# Mutations of an antibody Fv against a bacterial cation transporter

Target, a bacterial cation transporter (possibly a single domain): MNTATFKVEGMHCNGCAQIVRSLLEKKTGVRAAHVSFTDGATRILHDPESITEDQLAEAIEKAGYHVVEKA

Starting Fv, numbered sequentially along each chain: VH: EVQLEESGPELVKPGASVKISCKASGYTSPGDIYNWLRQKPGQGLEWIGWVFDELSNYNEKFKDKATLTADTSSSIVYMHLSSLTSDDNAVYFCTRSDKKSALKYWGEGTLLTVSS VL: DILMTQTPLSLPVSLGDQASISCRSSQSLVISSGDNILEWYLQKPGQSPTLLIYKGSNRASGVPDRFSGSGSGTDFTLKISRVEAEDLGVYYCFQSFSEPYTFGAGTKLEVK

Modelled complex:
Amino acid sequence: MNTATFKVEGMHCNGCAQIVRSLLEKKTGVRAAHVSFTDGATRILHDPESITEDQLAEAIEKAGYHVVEKA
Amino acid sequence: EVQLEESGPELVKPGASVKISCKASGYTSPGDIYNWLRQKPGQGLEWIGWVFDELSNYNEKFKDKATLTADTSSSIVYMHLSSLTSDDNAVYFCTRSDKKSALKYWGEGTLLTVSS
Amino acid sequence: DILMTQTPLSLPVSLGDQASISCRSSQSLVISSGDNILEWYLQKPGQSPTLLIYKGSNRASGVPDRFSGSGSGTDFTLKISRVEAEDLGVYYCFQSFSEPYTFGAGTKLEVK
Repeated sequence: MNTATFKVEGMHCNGCAQIVRSLLEKKTGVRAAHVSFTDGATRILHDPESITEDQLAEAIEKAGYHVVEKA
Repeated sequence: EVQLEESGPELVKPGASVKISCKASGYTSPGDIYNWLRQKPGQGLEWIGWVFDELSNYNEKFKDKATLTADTSSSIVYMHLSSLTSDDNAVYFCTRSDKKSALKYWGEGTLLTVSS
Repeated sequence: DILMTQTPLSLPVSLGDQASISCRSSQSLVISSGDNILEWYLQKPGQSPTLLIYKGSNRASGVPDRFSGSGSGTDFTLKISRVEAEDLGVYYCFQSFSEPYTFGAGTKLEVK
């Protein structure tokens, strides 16, 4: 299990953070996600053999949000 | 461009329930959120809640009045209003977000009239 | 709850005038990116509201450049440089920074 850290932008409402968390936690290989609305800090506990950091970032972008940087 | 089609006007008796639908057509994003709002005659706008798949959150004021659900495969969301009284007379709007804004797309509104 | 206070509530104008509408929030609406989670809407008589401004200052697609949004934190302003007949209606500010999401009471822009 690894922790992926992203900064996510494009959240236009408080509920967006809960949506991003839900979309990430539905992915196979994701154990848990924490998403901050106010600063975009996103931490994902994942199995890198099941889902890579690049695939996690792609999932966020496909949902309409923007990954600014990866840790 | 997204278009939202709400179900038509409702005339109901006190104590009844109603289920209002909102169907989206056009390009959509998987992260877009639906909101429901109320506007009483001659008054301003009130937020009822949002829905996204199985998730929803509500304005406390409407928590015992409204239930929001989604059929994501059909691009339809629903609002169920219960125990109707004349205080519920209003136009009810559905909205859908886009990437930048919370209430980008608006339905035409559903007029609800609760007869006394 | 975040209280959104609009002033004035009624704004009579002559066509061609500049109009200015204020919205003040009871709490800051800025997030760490610097974005203000504040939107402006116009509701023309008998119609659904339409988005004018998102994130405090960005015009939505198709909105004429005579509309401008400014301000940050708790104090926001919508300006219309030259009012046209199609601009008449009720203007609302809206915050989705914190639940419950709230609107201002509205400002009715009407001809003198």

All structures and effects on binding described here are a model's predictions, and none was measured.

## Heavy Leu55Ile

Predicted binding after heavy Leu55Ile was on par with that of the reference, initially the starting Fv. In CDR-H2, Leu55 had only grazed the target's helical residues Gln18, Ile19 and Ser22, and Ile55 grazed Gln18 and Ser22. Exchanging similar hydrophobic side chains at so loose a contact presumably mattered little. The mutation was not kept.

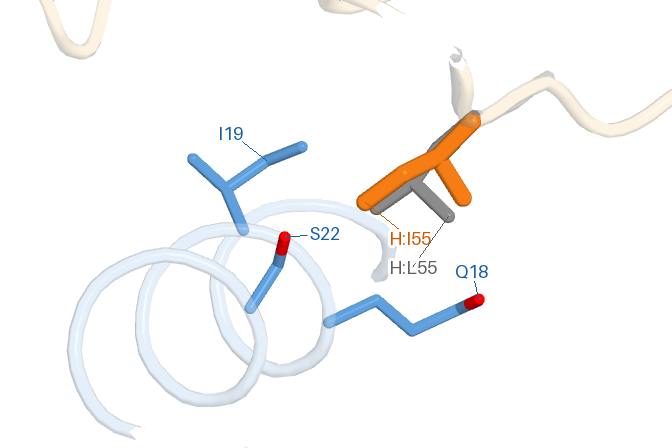
Heavy Leu55Ile near target Gln18, Ile19 and Ser22, with the old side chain in gray, the new one in orange and target residues in blue. Dashes in these pictures mark polar contacts in a single prediction; the description keeps to bonds found in a majority of the models.

## Heavy Leu55Pro and light Ser32Pro/Lys55Gly

In simulations, the mutant combining heavy Leu55Pro with light Ser32Pro/Lys55Gly was predicted to bind far less favorably than the reference and was discarded. The model could not place it reliably. Heavy Leu55 and light Lys55 had been marginal contacts, whereas light Ser32 in CDR-L1 had hydrogen-bonded to the backbone of target Thr38 through both its backbone and its side chain, and rested against Asp39. Proline lacks an amide hydrogen and a hydroxyl, making Ser32Pro a plausible cause, although it was not tested alone.

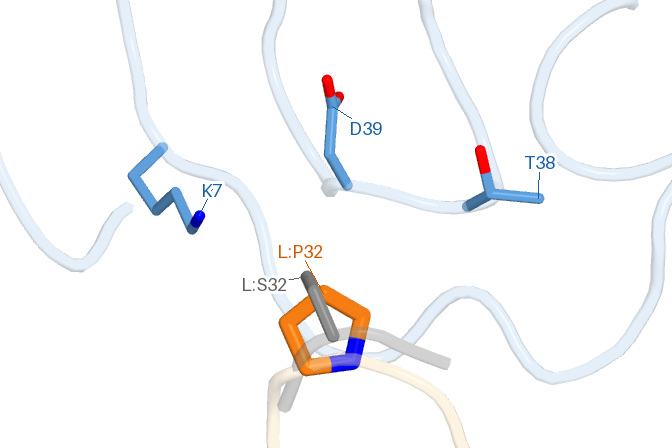
Light Ser32Pro with target Lys7, Thr38 and Asp39.

## Light Ser33Gln

Predicted engagement of the target by the light Ser33Gln mutant persisted essentially unchanged. Ser33 in CDR-L1 had scarcely reached target Glu9, while the longer glutamine lay against it. This added contact brought no evident benefit, and the reference was retained.

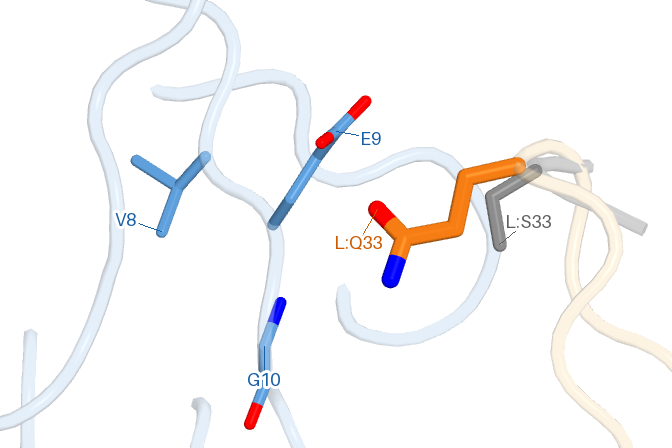
Light Ser33Gln with target Val8, Glu9 and Gly10.

## Light Ser98Thr

Computed binding after light Ser98Thr was comparable to that of the reference. Both residues at this CDR-L3 position merely brushed target Asn14, so the extra methyl group apparently had little to act on. Ser98 was kept.

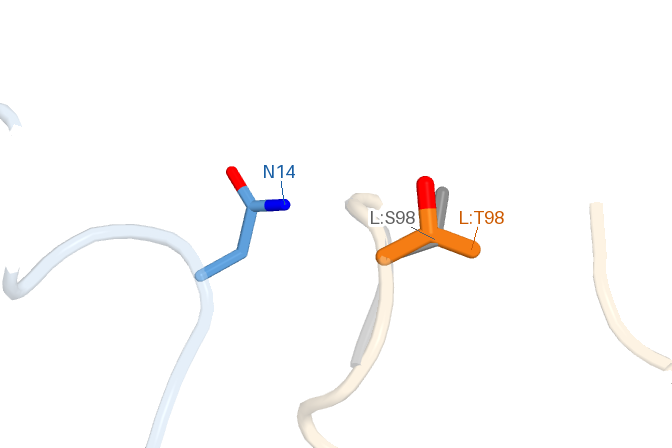
Light Ser98Thr with target Asn14.

## Light Tyr101Leu

In the modelled complex, the light Tyr101Leu mutant bound less favorably than the reference and was dropped. Tyr101 in CDR-L3 had packed against target Cys13 and hydrogen-bonded to the backbone of Gly15. The mutant had no dependable pose, but leucine's lack of both the ring and the hydroxyl probably accounted for the decline.

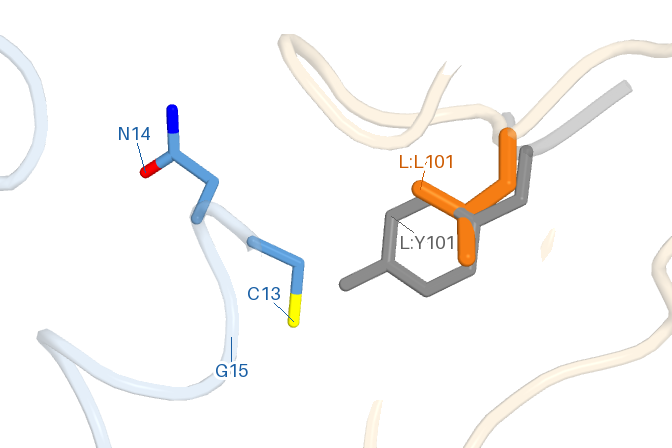
Light Tyr101Leu with target Cys13, Asn14 and Gly15.

## Heavy Phe52Tyr/Leu55Ile/Lys99Gly

Predicted engagement by the heavy Phe52Tyr/Leu55Ile/Lys99Gly mutant intensified, and it became the reference. In CDR-H2, Phe52 had contacted target Ile19 and Leu23, whereas Tyr52 contacted only Ile19, and Ile55 now settled against Ser22. In CDR-H3, Lys99 had leaned on target Gly64, while Gly99 formed a backbone hydrogen bond to His12, replacing that from heavy Asp98.

Elsewhere, heavy Asn57 and light Glu99 gained hydrogen bonds to target Gln18. Heavy Asp53 lost its salt bridge to Lys26, and light Tyr101 its packing against Cys13. Glycine's flexibility may have helped the loop adjust, but no single mutation could be credited, and Leu55Ile alone had been neutral.

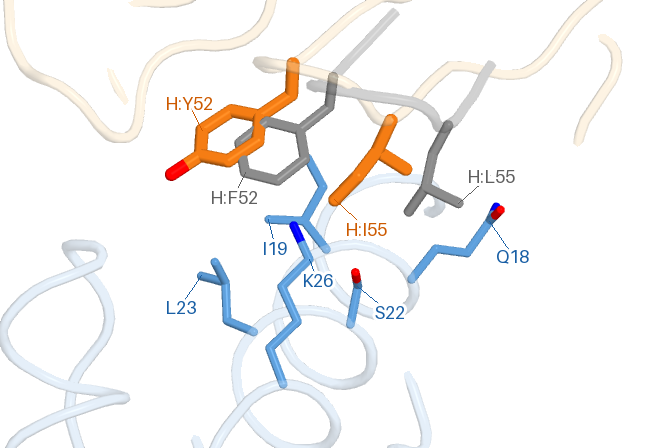
Heavy Phe52Tyr/Leu55Ile with target Gln18, Ile19, Ser22, Leu23 and Lys26.

## Light Ser96Arg

Predicted binding after light Ser96Arg was far worse than that of the reference, which was retained. Ser96 in CDR-L3 had sat against target Cys13 and shared a backbone hydrogen bond with Asn14. Arg96 lost both and bonded to the His12 backbone instead.

Contacts shifted across the interface: heavy Trp50 left Ile19, heavy Glu54 left Lys26 and heavy Asn57 left Gln18. New contacts from heavy Ile33, heavy Ile55 and light Ser32 did not compensate. The long, charged arginine was probably too bulky for a site of such close backbone approach.

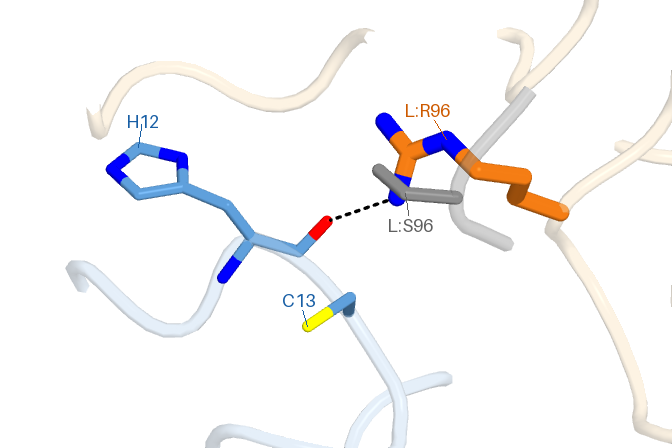
Light Ser96Arg with target His12 and Cys13.

## Light Pro100Thr

The light Pro100Thr mutant was predicted to bind more favorably than the reference and replaced it. Neither residue at this CDR-L3 position contacted the target persistently. Heavy Ile55 gained packing against Ile19, while the hydrogen bonds from heavy Asn57 and light Glu99 to Gln18 disappeared. The effect was presumably indirect, perhaps because removing proline relaxed the loop that carries Ser96, Phe97 and Tyr101.

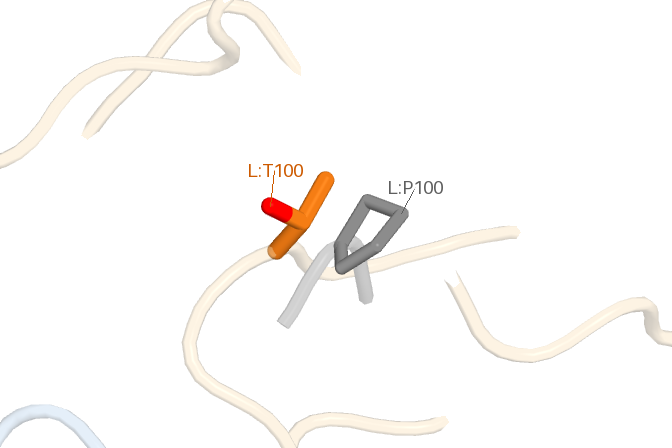
Light Pro100Thr, with no target residue near enough to be drawn.

## Heavy Ile33Leu and light Ile31Leu/Glu99Tyr

Modelled engagement by the mutant combining heavy Ile33Leu with light Ile31Leu/Glu99Tyr remained about the same, and it was not adopted. The leucines preserved the packing of the isoleucines they replaced, heavy 33 (CDR-H1) against target Ile19 and light 31 (CDR-L1) against Phe37 and Thr38. Light Tyr99, like the glutamate, only skimmed Asn14 and Gln18.

Heavy Asp53 regained its salt bridge to Lys26, light Ile37 reached His12 and light Phe97 reached Phe37, while heavy Trp50 lost Ile19. The hydrophobic sites seemed to accept either isomer, although offsetting effects could not be excluded.

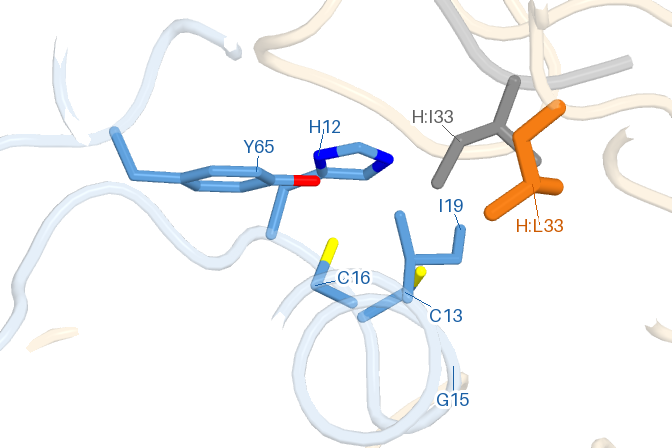
Heavy Ile33Leu with target His12, Cys13, Gly15, Cys16, Ile19 and Tyr65.

## Heavy Tyr52Asn/Gly99Lys/Lys100Glu

Expected binding after heavy Tyr52Asn/Gly99Lys/Lys100Glu was level with that of the reference, which stayed in place. Asn52 still lay against target Ile19. Lys99 gave up glycine's backbone bond to His12 and only grazed Gly10 and His12, and position 100 stayed at the fringe of His12 despite its charge reversal. In this combination, neither an aromatic ring at 52 nor the bond from 99 appeared essential.

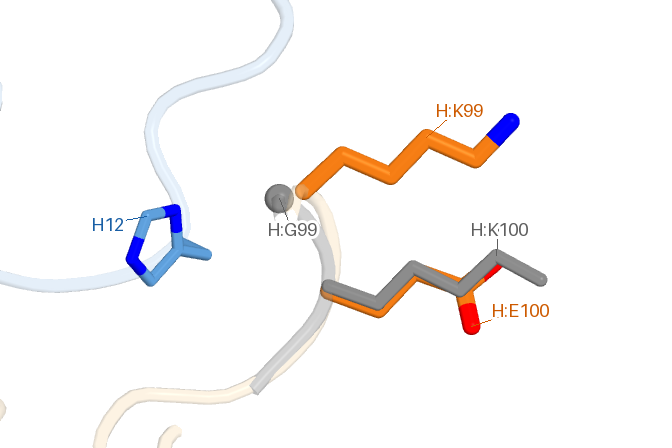
Heavy Gly99Lys/Lys100Glu with target His12.

## Heavy Tyr52Ile

In the computed complex, the heavy Tyr52Ile mutant bound less favorably than the reference, so Tyr52 was kept. Ile52 still packed against target Ile19, but heavy Trp50 no longer did. That contact had also vanished without penalty in the Ile33Leu-containing mutant, so it was an incomplete explanation. Since asparagine had been tolerated alongside other mutations, isoleucine's branching near the backbone may have mattered more than the missing ring.

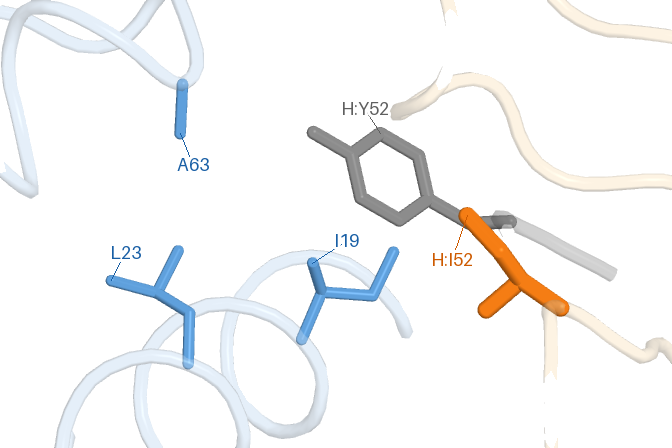
Heavy Tyr52Ile with target Ile19, Leu23 and Ala63.

## Heavy Glu54Asp

Predicted engagement by the heavy Glu54Asp mutant strengthened, making it the new reference. Both acidic residues at this CDR-H2 position formed a salt bridge with target Lys26, so the contacts alone did not explain the gain. The shorter aspartate may have held the charge pair with less loss of side-chain freedom.

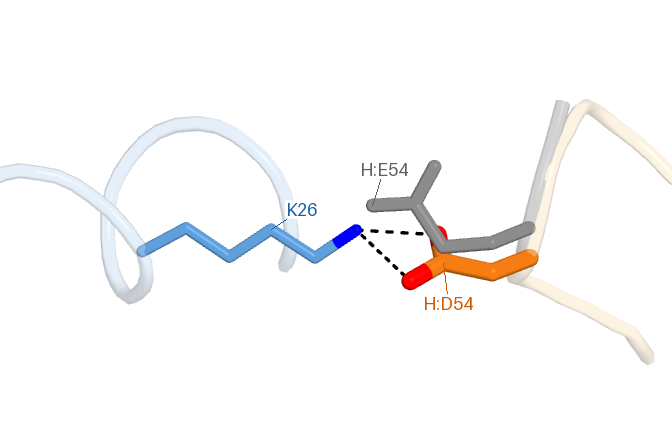
Heavy Glu54Asp with target Lys26.

## Light Ser32Val/Phe97Trp/Ser98Pro

Computed binding after light Ser32Val/Phe97Trp/Ser98Pro was much worse than that of the reference, and the mutant was set aside. No reliable arrangement of the complex emerged. Ser32 had hydrogen-bonded to target Thr38, Phe97 had packed against Thr38 and bonded through its backbone to Asn14, and Ser98 had been peripheral.

Valine removed a hydroxyl, tryptophan added bulk and proline constrained CDR-L3, and any of these could have been responsible. Both mutants that replaced Ser32 fared very poorly, but each carried other mutations.

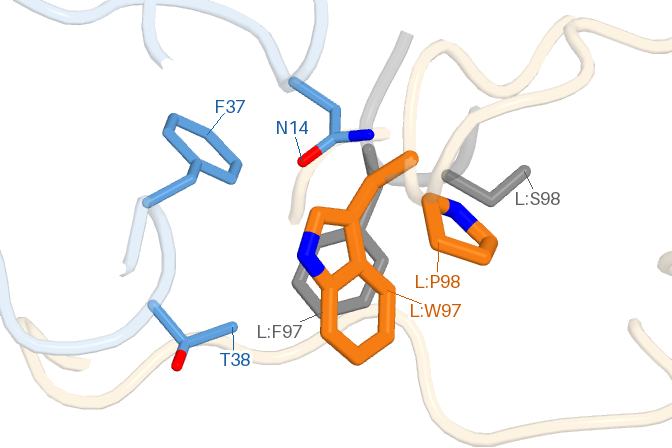
Light Phe97Trp/Ser98Pro with target Asn14, Phe37 and Thr38.

## Heavy Ile55Gln

In simulations, the heavy Ile55Gln mutant was predicted to bind about as favorably as the reference and was not carried forward. Ile55 had covered target Ile19, Ser22 and Leu23. Gln55 stayed against Ser22 and hydrogen-bonded to it and to Gln18, while heavy Ser56 gained a backbone bond to Gln18. On this helix face of mixed character, polar bonds apparently offset the lost hydrophobic packing.

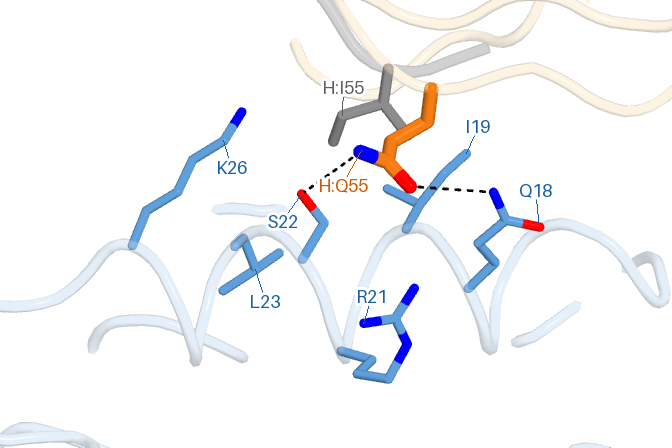
Heavy Ile55Gln with target Gln18, Ile19, Arg21, Ser22, Leu23 and Lys26.

## Heavy Ala102Met

Predicted engagement by the heavy Ala102Met mutant waned, and Ala102 was retained. This CDR-H3 alanine had lain just within reach of target His12. Methionine extended to Cys13, but heavy Ile55 lost its contact with Leu23. The larger side chain may have nudged the Fv out of its preferred position.

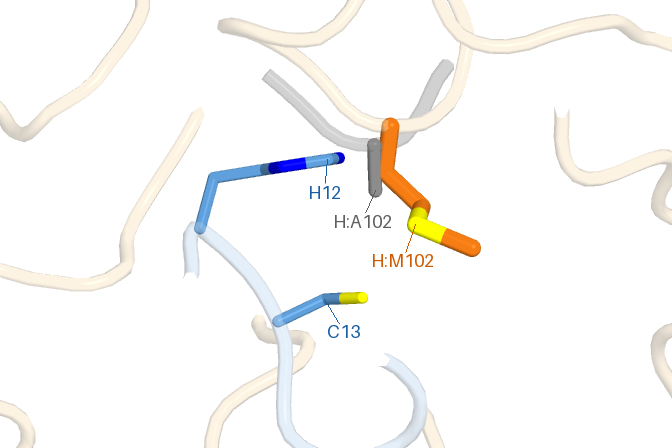
Heavy Ala102Met with target His12 and Cys13.

## The resulting design and the target's preferences

The best design carried heavy Phe52Tyr/Glu54Asp/Leu55Ile/Lys99Gly and light Pro100Thr. It had a confidently modelled interface and was predicted to bind far better than the starting Fv.

Final sequence: VH: EVQLEESGPELVKPGASVKISCKASGYTSPGDIYNWLRQKPGQGLEWIGWVYDDISNYNEKFKDKATLTADTSSSIVYMHLSSLTSDDNAVYFCTRSDGKSALKYWGEGTLLTVSS VL: DILMTQTPLSLPVSLGDQASISCRSSQSLVISSGDNILEWYLQKPGQSPTLLIYKGSNRASGVPDRFSGSGSGTDFTLKISRVEAEDLGVYYCFQSFSETYTFGAGTKLEVK

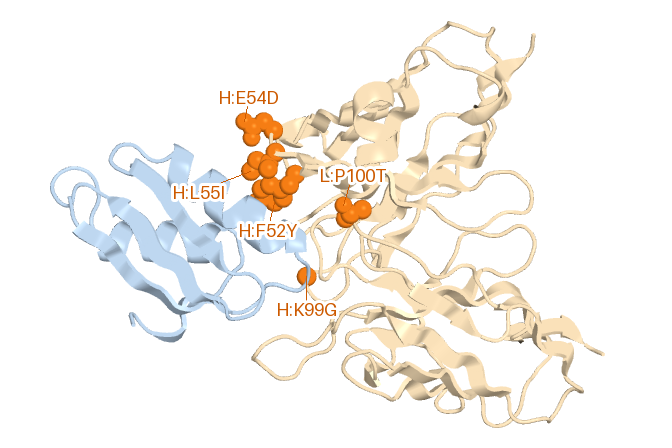
The final complex, with the target in pale blue, the Fv in pale orange and side chains that differ from the start as orange spheres.

On the target helix, the predictions favored covering Ile19 with heavy Ile33, Trp50, Tyr52 and Ile55, and pairing Lys26 with an acid at heavy 54, preferably aspartate. Heavy 55 accepted either hydrophobic packing or glutamine's hydrogen bonds.

Around target His12 to Gly15, they favored a close fit involving backbone hydrogen bonds: a small serine at light 96, the backbones of light Phe97 and heavy Gly99, and a hydroxyl-bearing tyrosine at light 101. Threonine was preferred to proline at light 100. The Phe37 to Asp39 loop was met by hydrophobic light Ile31, Ile37 and Phe97 and by hydrogen-bonding light Ser32.

The predictions disfavored bulky replacements near Cys13 (light Arg96, heavy Met102), leucine at light 101, isoleucine at heavy 52 and, less certainly, replacement of light Ser32. Mutations at the rim, such as those at light 33 and 98, offered no predicted gain when made alone.